User: The target is acyl dehydratase from Mesorhizobium.

Target sequence: MAAPAAAQDFDPTALDLATLIECRANAPAYNGFALWFSGEPDAADKLGWRPVDAGNFLLQQYEMSAPVNVFGHTTETVAFTSTGLMAVLDGVSAPELATERGIVPLIATRDKFLGEKVLVDDSEIVDGITYATRISLNVSTVDSHPGKVLAGCSYAIEVK

Starting antibody Fv: VH: EVQLVQSGAEVKKPGSSVKVSCKASGGNYRKSAISWVRQAPGQGLEWMGVINLRFGSPNYAQKFQGRVTITADESTSTAYMELSSLRSEDTAVYYCARALVGPYYLDYWGQGTLVTVSS VL: NFMLTQPHSVSESPGKTVTISCTRSSGYSSLDLFQWYQQRPGSAPTTVIYENSKRPSGVPDRFSGSIDSSSNSASLTISGLKTEDEADYYCQSVDEYEASFVFGGGTKLTVL

Here is the predicted structure of the unmutated complex.
């Protein structure tokens, strides 16, 4: 793993949010943003992001002052997961979006949809340390967001 | 110093309700979540629900939906868990636990409150 | 919710190494995020591993955690066993779709 950029080195004016959400970025790019966002005082304010109640304690949800276009849809709402960033989409069918993007359904019932497409699933040893990287594109429904679809990217790195 | 102090043991009759308190000190109250976890005698840990202290909104385990109410009072830094329609199988030690660093694990636990439900 | 399955009990001699497994029943979660708690008799649980492999301050480095995504599992490994390690151990993960915590059934560790 290359040394991470310091939180103060991240340039929020260069943030390419659509690339992060659509899984067109890499793990260092996501980690650089995530570290800056969590460490920088008033990071959300600097982005024009207002924290909102997700109704799900596992999600950190924001409404943005400027919308993002992802997966052919526009939204002002994003949520962090533990390893990634999801757009919250209205008026979208989770099975149809999954099909359009080649995402394999893992759960597909009347009430629940979860689909995942693994793009990177690698291990590397650098200086005797094992790094496992898993990057995946996700489409899901969650009970806290009735009628909505969460679609975005997970950038998971595990040091073994 | 992060600390969680719970209310004392209670003995209740079937069909009644119990409300257990959990006073938090230390750390930033608004940046944490308080979970409630119970443990029946000789049994494992069972998660009941959580409250997000920033927004005051709860999430409940499906098993307890409709019987449990979790609330918080920011002015006293105290969370509450109320369990209604008590049965003998609700006899357990009830713990509050705090997620201060992130929402995925519990890093501080209260001392536990024994609730005994007997006729 | 998915279930987390642990062995009911394990035992090993002082100075040896024990591994406690935790297997997730569904295999369909986007979060591979596991925690481990130690509970001595009459005491509240305490955290020994969080975020798969991290140790809170004060937890000895002979406690380690790992995950294996291909088998949908997590492991707690305790090396150099001491009699004070005798306790119940619980794994825990999250169900992001139902906004809930899930605990394993617990494992009683006996140090002979």
């Amino acid at each position: 793993m290359a040394a991470p950029a310091a939180a103060q080195d991240f340039d929020p004016t260069a943030l390419d949010l659509a690339t992060l959400i659509e899984c067109r970025a890499n793990a260092p790019a996501y980690n650089g943003f995530a570290l800056w966002f969590s460490g920088e005082p008033d990071a959300a304010d600097k982005l024009g992001w207002r924290p909102v109640d997700a109704g799900n304690f596992l999600l950190q949800q924001y409404e943005m002052s400027a919308p993002v276009n992802v997966f052919g849809h526009t939204t002002e709402t994003v949520a962090f997961t533990s390893t990634g960033l999801m757009a919250v989409l209205d008026g979208v069918s989770a099975p149809e979006l999954a099909t359009e993007r080649g995402i394999v359904p893992l759960i597909a019932t009347r009430d629940k949809f979860l689909g995942e497409k693994v793009l990177v699933d690698d291990s590397e040893i650098v200086d005797g340390i094992t790094y496992a990287t898993r990057i995946s594109l996700n489409v899901s429904t969650v009970d806290s967001h009735p009628g909505k679809v969460l679609a975005g990217c997970s950038y998971a790195i595990e040091v073994k | 110093e992060v600390q969680l102090v719970q209310s004392g043991a209670e003995v209740k009759k079937p069909g009644s309700s119990v409300k257990v308190s959990c006073k938090a000190s230390g750390g930033n109250y608004r940046k944490s979540a308080i979970s409630w976890v119970r443990q029946a005698p000789g049994q494992g840990l069972e998660w009941m629900g959580v409250i997000n202290l920033r927004f005051g909104s709860p999430n409940y385990a499906q098993k307890f939906q409709g019987r449990v109410t979790i609330t918080a009072d920011e002015s006293t830094s105290t969370a509450y868990m109320e369990l209604s329609s008590l049965r003998s199988e609700d006899t357990a030690v009830y713990y509050c636990a705090r997620a201060l660093v992130g929402p995925y694990y519990l890093d501080y636990w209260g001392q536990g409150t024994l609730v005994t439900v007997s006729s | 919710n998915f279930m987390l399955t642990q062995p009911h009990s394990v035992s090993e001699s002082p100075g040896k190494t024990v591994t406690i497994s935790c297997t997730r029943s569904s295999g369909y979660s986007s979060l591979d995020l596991f925690q481990w708690y130690q509970q001595r008799p009459g005491s509240a649980p305490t955290t020994v591993i969080y975020e798969n492999s991290k140790r809170p301050s004060g937890v000895p480095d002979r406690f380690s955690g790992s995950i294996d995504s291909s088998s949908n599992s997590a492991s707690l490994t305790i090396s150099g066993l001491k009699t004070e390690d005798e306790a119940d151990y619980y794994c825990q993960s999250v169900d992001e779709y139902e906004a809930s915590f899930v605990f394993g059934g617990g494992t009683k560790l006996t140090v002979l």

Model: All structures and binding effects here are computed predictions, not laboratory measurements.

User: The first trial is heavy-chain Phe55 to Tyr, numbering each chain sequentially. In CDR-H2, the phenylalanine rests against target Val52 and Asp53. Would this be expected to raise or lower binding relative to the start?

Model: Lower it, most likely, and by a lot. Tyrosine keeps both contacts and adds a hydrogen bond to the backbone of target Val52, so the contacts don't explain the loss. The start remains the incumbent.

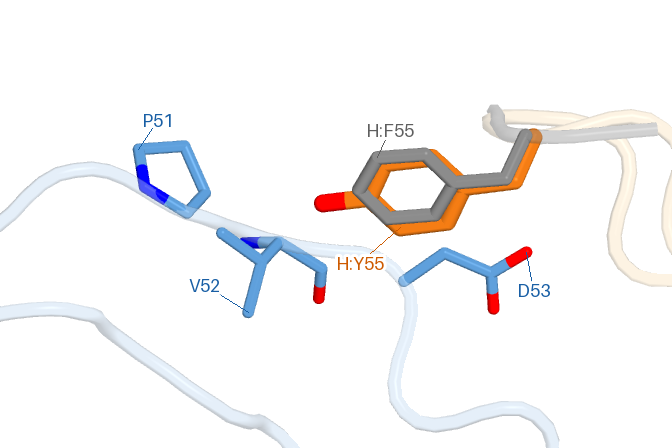
Heavy-chain Phe55 to Tyr, with the old side chain gray, the new one orange, and target Pro51, Val52 and Asp53 blue. Throughout, dashed lines are the polar contacts of just the one model drawn; the text follows the consensus of the predictions, so the two can differ.

User: Light-chain Ser29, in CDR-L1, has no lasting contact with the target. Up, down or flat: binding after Ser29 to Phe?

Model: Flat, by prediction. The ring finds no steady partner either, which may be why. The incumbent stays.

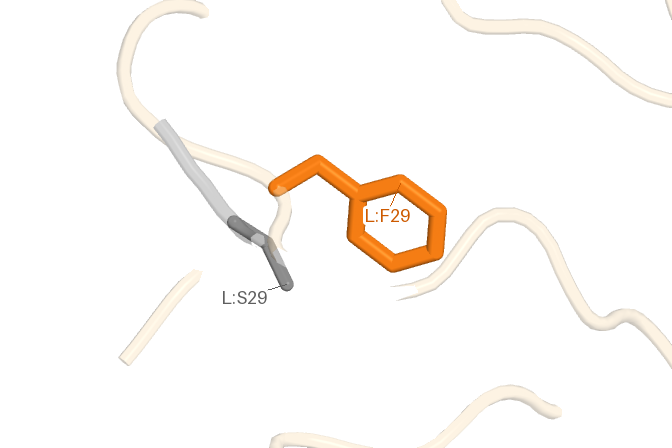
Light-chain Ser29 to Phe, with no target residue near enough to draw.

User: Light-chain Ala99, in CDR-L3, sits against target Asn56 and Phe57. What's the binding verdict on Ala99 to Lys?

Model: Unfavorable: much weaker predicted binding. Lysine still touches target Asn56 and forms a salt bridge with Asp143, but leaves Phe57, and light-chain Glu96 loses its backbone hydrogen bond to target Asn56. The long side chain probably unsettles a closely fitted loop.

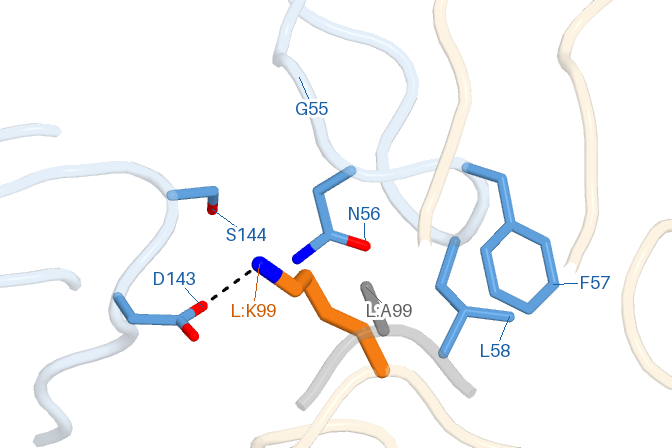
Light-chain Ala99 to Lys, beside target Asn56, Phe57 and Asp143.

User: Light-chain Val94, also in CDR-L3, contacts target Leu58. Is the Val94 to Ala variant worth pursuing for binding?

Model: Yes, it is predicted to bind better and becomes the incumbent. Alanine still reaches target Leu58, and light-chain Leu33 now meets target Ser82, though light-chain Ala99 parts from target Phe57. The smaller side chain may let the light-chain loops settle more favorably.

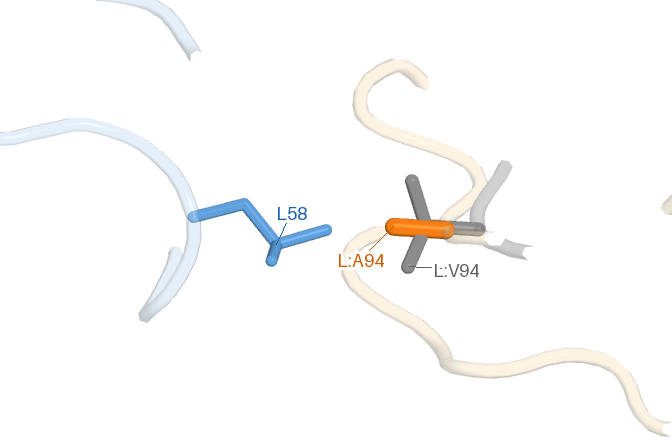
Light-chain Val94 to Ala, beside target Leu58.

User: Light-chain Ser30, in CDR-L1, hydrogen-bonds to target Arg134. Is Ser30 to Arg a gain or a loss, in your view?

Model: Seemingly neither; the prediction is a wash. Arginine instead touches target Asn138 and hydrogen-bonds to Ser140, plausibly an even trade. Serine stays.

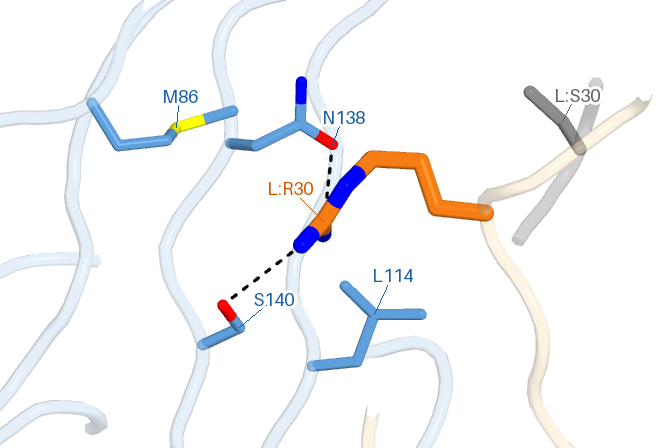
Light-chain Ser30 to Arg, with the old binder overlaid on the new pose, near target Asn138 and Ser140.

User: Heavy-chain Asn59, in CDR-H2, hydrogen-bonds to the backbone of target Gly55 and Phe57 and leans on Phe57. Against the incumbent, should Asn59 to Pro raise or lower binding?

Model: Lower it sharply, the prediction suggests, though no reliable pose emerges to show new contacts. Proline lacks the hydrogen-bonding amide side chain and may also distort the backbone.

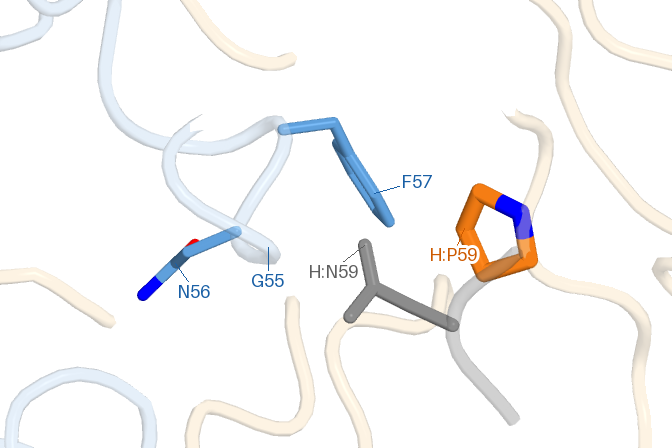
Heavy-chain Asn59 to Pro, near target Gly55, Asn56 and Phe57.

User: Light-chain Ala99 now contacts just target Asn56. Up, down or flat after Ala99 to Asn?

Model: Predicted binding is far down, even though asparagine touches target Asn56 and Phe57 and hydrogen-bonds to the Phe57 backbone. As with lysine, extra bulk may cost more than the new bond returns.

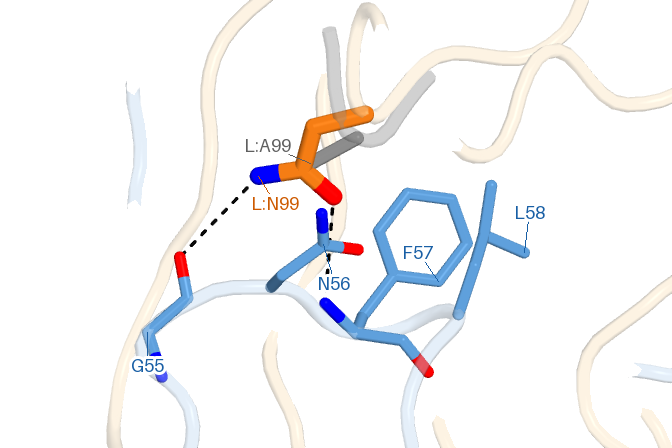
Light-chain Ala99 to Asn, beside target Asn56 and Phe57.

User: Light-chain Asp95, in CDR-L3, only grazes target Leu58. What's the verdict on Asp95 to Tyr?

Model: Indifferent: no real predicted change, so it isn't kept. Tyrosine brushes target Leu58 and Ile107, perhaps too lightly to matter. Elsewhere, heavy-chain Tyr104 meets target Thr81, and light-chain Ser29 and Ser30 hydrogen-bond to target Glu116, without evident benefit.

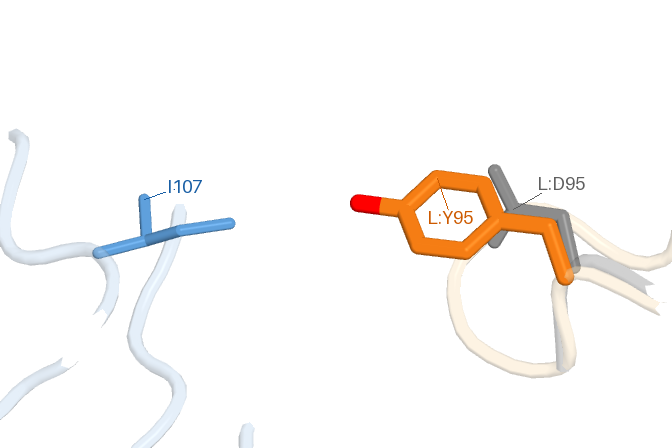
Light-chain Asp95 to Tyr, near target Ile107.

User: Is light-chain Ala99 to Leu, replacing the methyl group against target Asn56, worth pursuing?

Model: No, it is expected to bind much worse. Leucine keeps that contact, but light-chain Glu96 loses hydrogen bonds to target Asn56 and the Ser82 backbone, and light-chain Leu33 leaves target Ser82. Charged, polar and hydrophobic replacements all lose, which points to size.

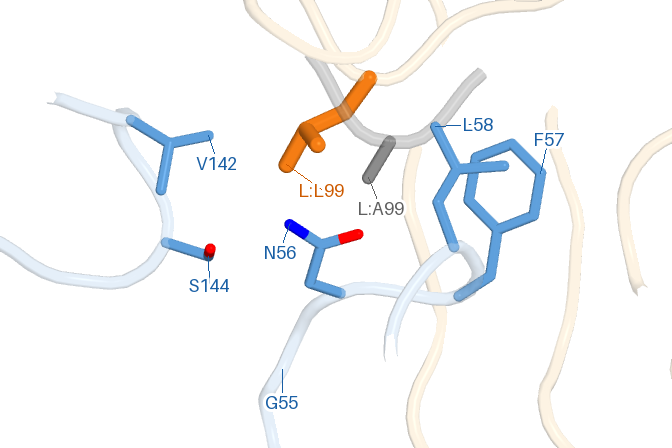
Light-chain Ala99 to Leu, near target Asn56, Phe57 and Val142.

User: Would you call light-chain Asp95 to Ala, at that glancing contact with target Leu58, a gain or a loss?

Model: Seemingly neither, as modelled. Alanine also skims target Leu58, while light-chain Ser29 hydrogen-bonds to target Arg134 and light-chain Ala99 regains target Phe57. The side chain at light-chain position 95 appears to contribute little, and the incumbent stands.

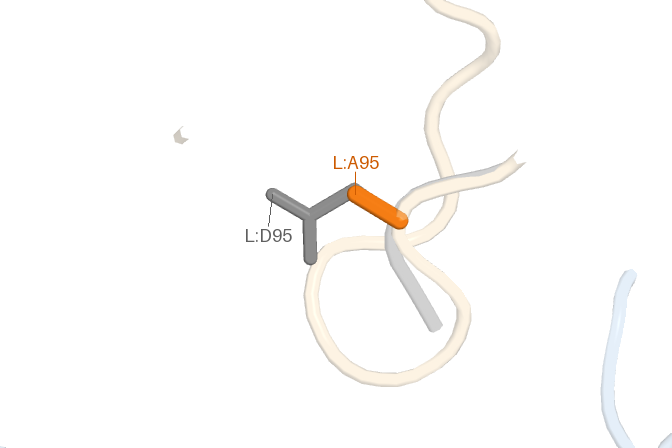
Light-chain Asp95 to Ala, with no target residue close enough to show.

User: In CDR-L3, light-chain Glu96 touches target Leu58 and Thr81, hydrogen-bonds to Ser82, and bonds through its own backbone to Asn56. Should Glu96 to Asp raise or lower binding?

Model: Neither; predicted binding is about unchanged. The shorter acid gives up the packing but keeps the hydrogen bonds, which may matter more. Heavy-chain Tyr104 and light-chain Leu33 also pick up target Thr81 and Thr83, respectively. Glutamate stays.

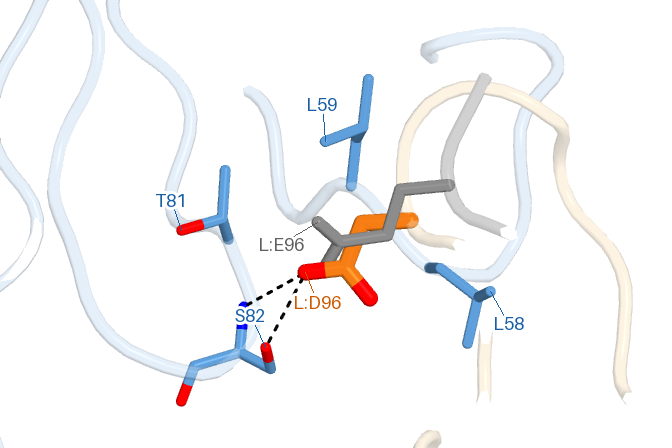
Light-chain Glu96 to Asp, beside target Leu58, Thr81 and Ser82.

User: Heavy-chain Asn59 to Leu replaces the amide bonded to target Gly55 and Phe57. Up, down or flat?

Model: Down steeply, by prediction. Leucine is similar in size but makes only faint contact with those residues. Its side chain cannot hydrogen-bond, probably leaving the target backbone without a partner.

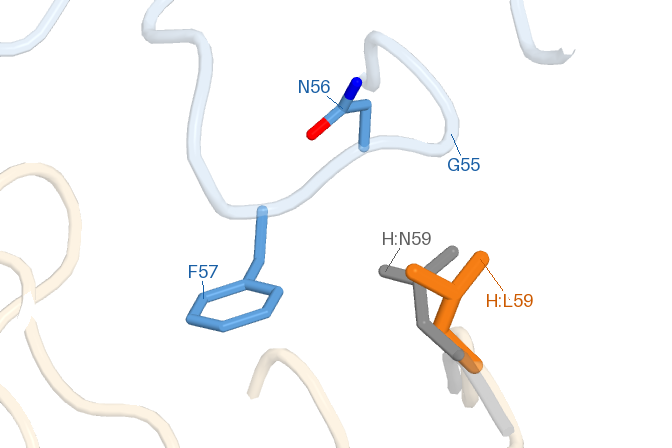
Heavy-chain Asn59 to Leu, near target Gly55 and Phe57.

User: What's the verdict on heavy-chain Asn59 to Phe, at the same contact with target Gly55 and Phe57?

Model: Unfavorable: far weaker computed binding. The ring merely brushes target Gly55. Like proline and leucine, it lacks asparagine's amide, the likely common cause.

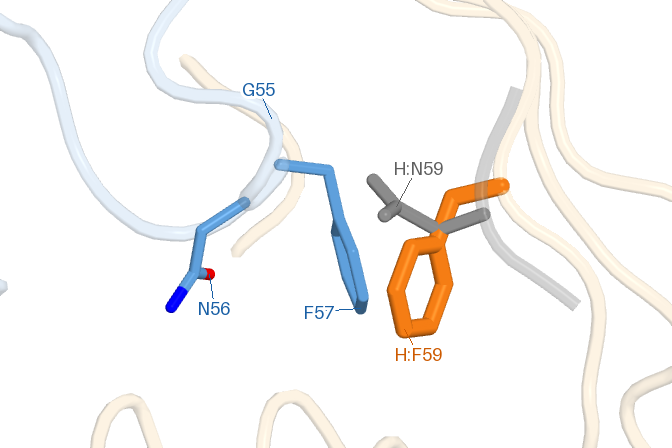
Heavy-chain Asn59 to Phe, near target Gly55 and Phe57.

User: Light-chain Tyr28, in CDR-L1, lightly touches target Leu106, Ile107 and Leu114. Is Tyr28 to Arg worth pursuing?

Model: Not for binding, which is predicted to stay about level. Arginine lies against target Leu106 and forms a salt bridge with Glu116, but the cost of stripping water from those charges may cancel the benefit. Tyrosine stays.

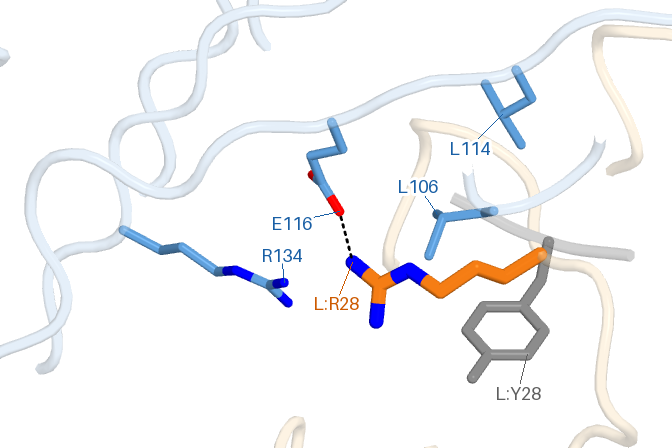
Light-chain Tyr28 to Arg, near target Leu106, Leu114 and Glu116.

User: Light-chain Ser29 has no steady target partner in the incumbent. Is Ser29 to Phe, made on this design, a gain or a loss?

Model: Seemingly a gain in predicted binding, and it becomes the incumbent. The ring nestles among target Leu106, Leu114, Glu116, Asn138 and Ser140. Light-chain Ser30 gains a backbone hydrogen bond to target Glu116, light-chain Leu31 meets target Ala156, and light-chain Tyr97 shifts from target Ser140 to Thr141.

Covering this partly hydrophobic strand surface probably drives the gain. The same mutation is neutral without light-chain Val94 to Ala, suggesting that the alanine lets CDR-L1 come within reach.

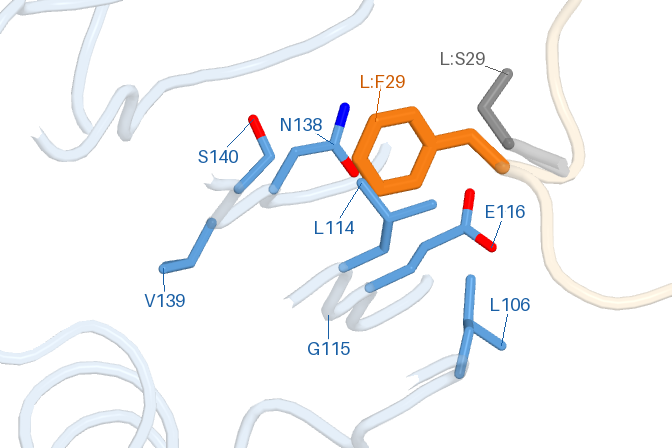
Light-chain Ser29 to Phe, among target Leu106, Leu114, Glu116, Asn138 and Ser140.

User: Which design is best overall?

Model: The one carrying light-chain Val94 to Ala and Ser29 to Phe. It is predicted to bind far better than the start, with a confidently modelled interface.

Its sequence: VH: EVQLVQSGAEVKKPGSSVKVSCKASGGNYRKSAISWVRQAPGQGLEWMGVINLRFGSPNYAQKFQGRVTITADESTSTAYMELSSLRSEDTAVYYCARALVGPYYLDYWGQGTLVTVSS VL: NFMLTQPHSVSESPGKTVTISCTRSSGYFSLDLFQWYQQRPGSAPTTVIYENSKRPSGVPDRFSGSIDSSSNSASLTISGLKTEDEADYYCQSADEYEASFVFGGGTKLTVL

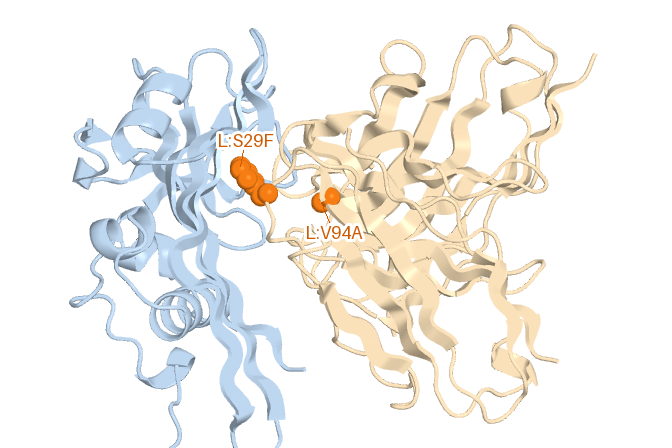
The whole final complex, with the target pale blue, the binder pale orange and the mutated side chains as orange spheres.

User: What does this target want from a binder?

Model: The predictions favor a close fit around the target loop from Gly55 to Leu58. Heavy-chain Trp47 and Val50 and light-chain Phe101 give target Phe57 hydrophobic neighbors, while heavy-chain Asn59 supplies an amide for the loop's backbone. Heavy-chain Tyr104 and either acid at light-chain 96 hydrogen-bond to target Ser82, and light-chain Tyr97 engages target Asp143. Alanine is favored at light-chain 94 and 99, and with Ala94 in place, phenylalanine at light-chain 29 extends the interface across the target's strands.

They disfavor enlarging light-chain Ala99, making heavy-chain Asn59 nonpolar, or adding a hydroxyl to heavy-chain Phe55. Light-chain 28, 30 and 95 tolerate the mutations tried without benefit, and an extra hydrogen bond or salt bridge does not by itself mean stronger predicted binding.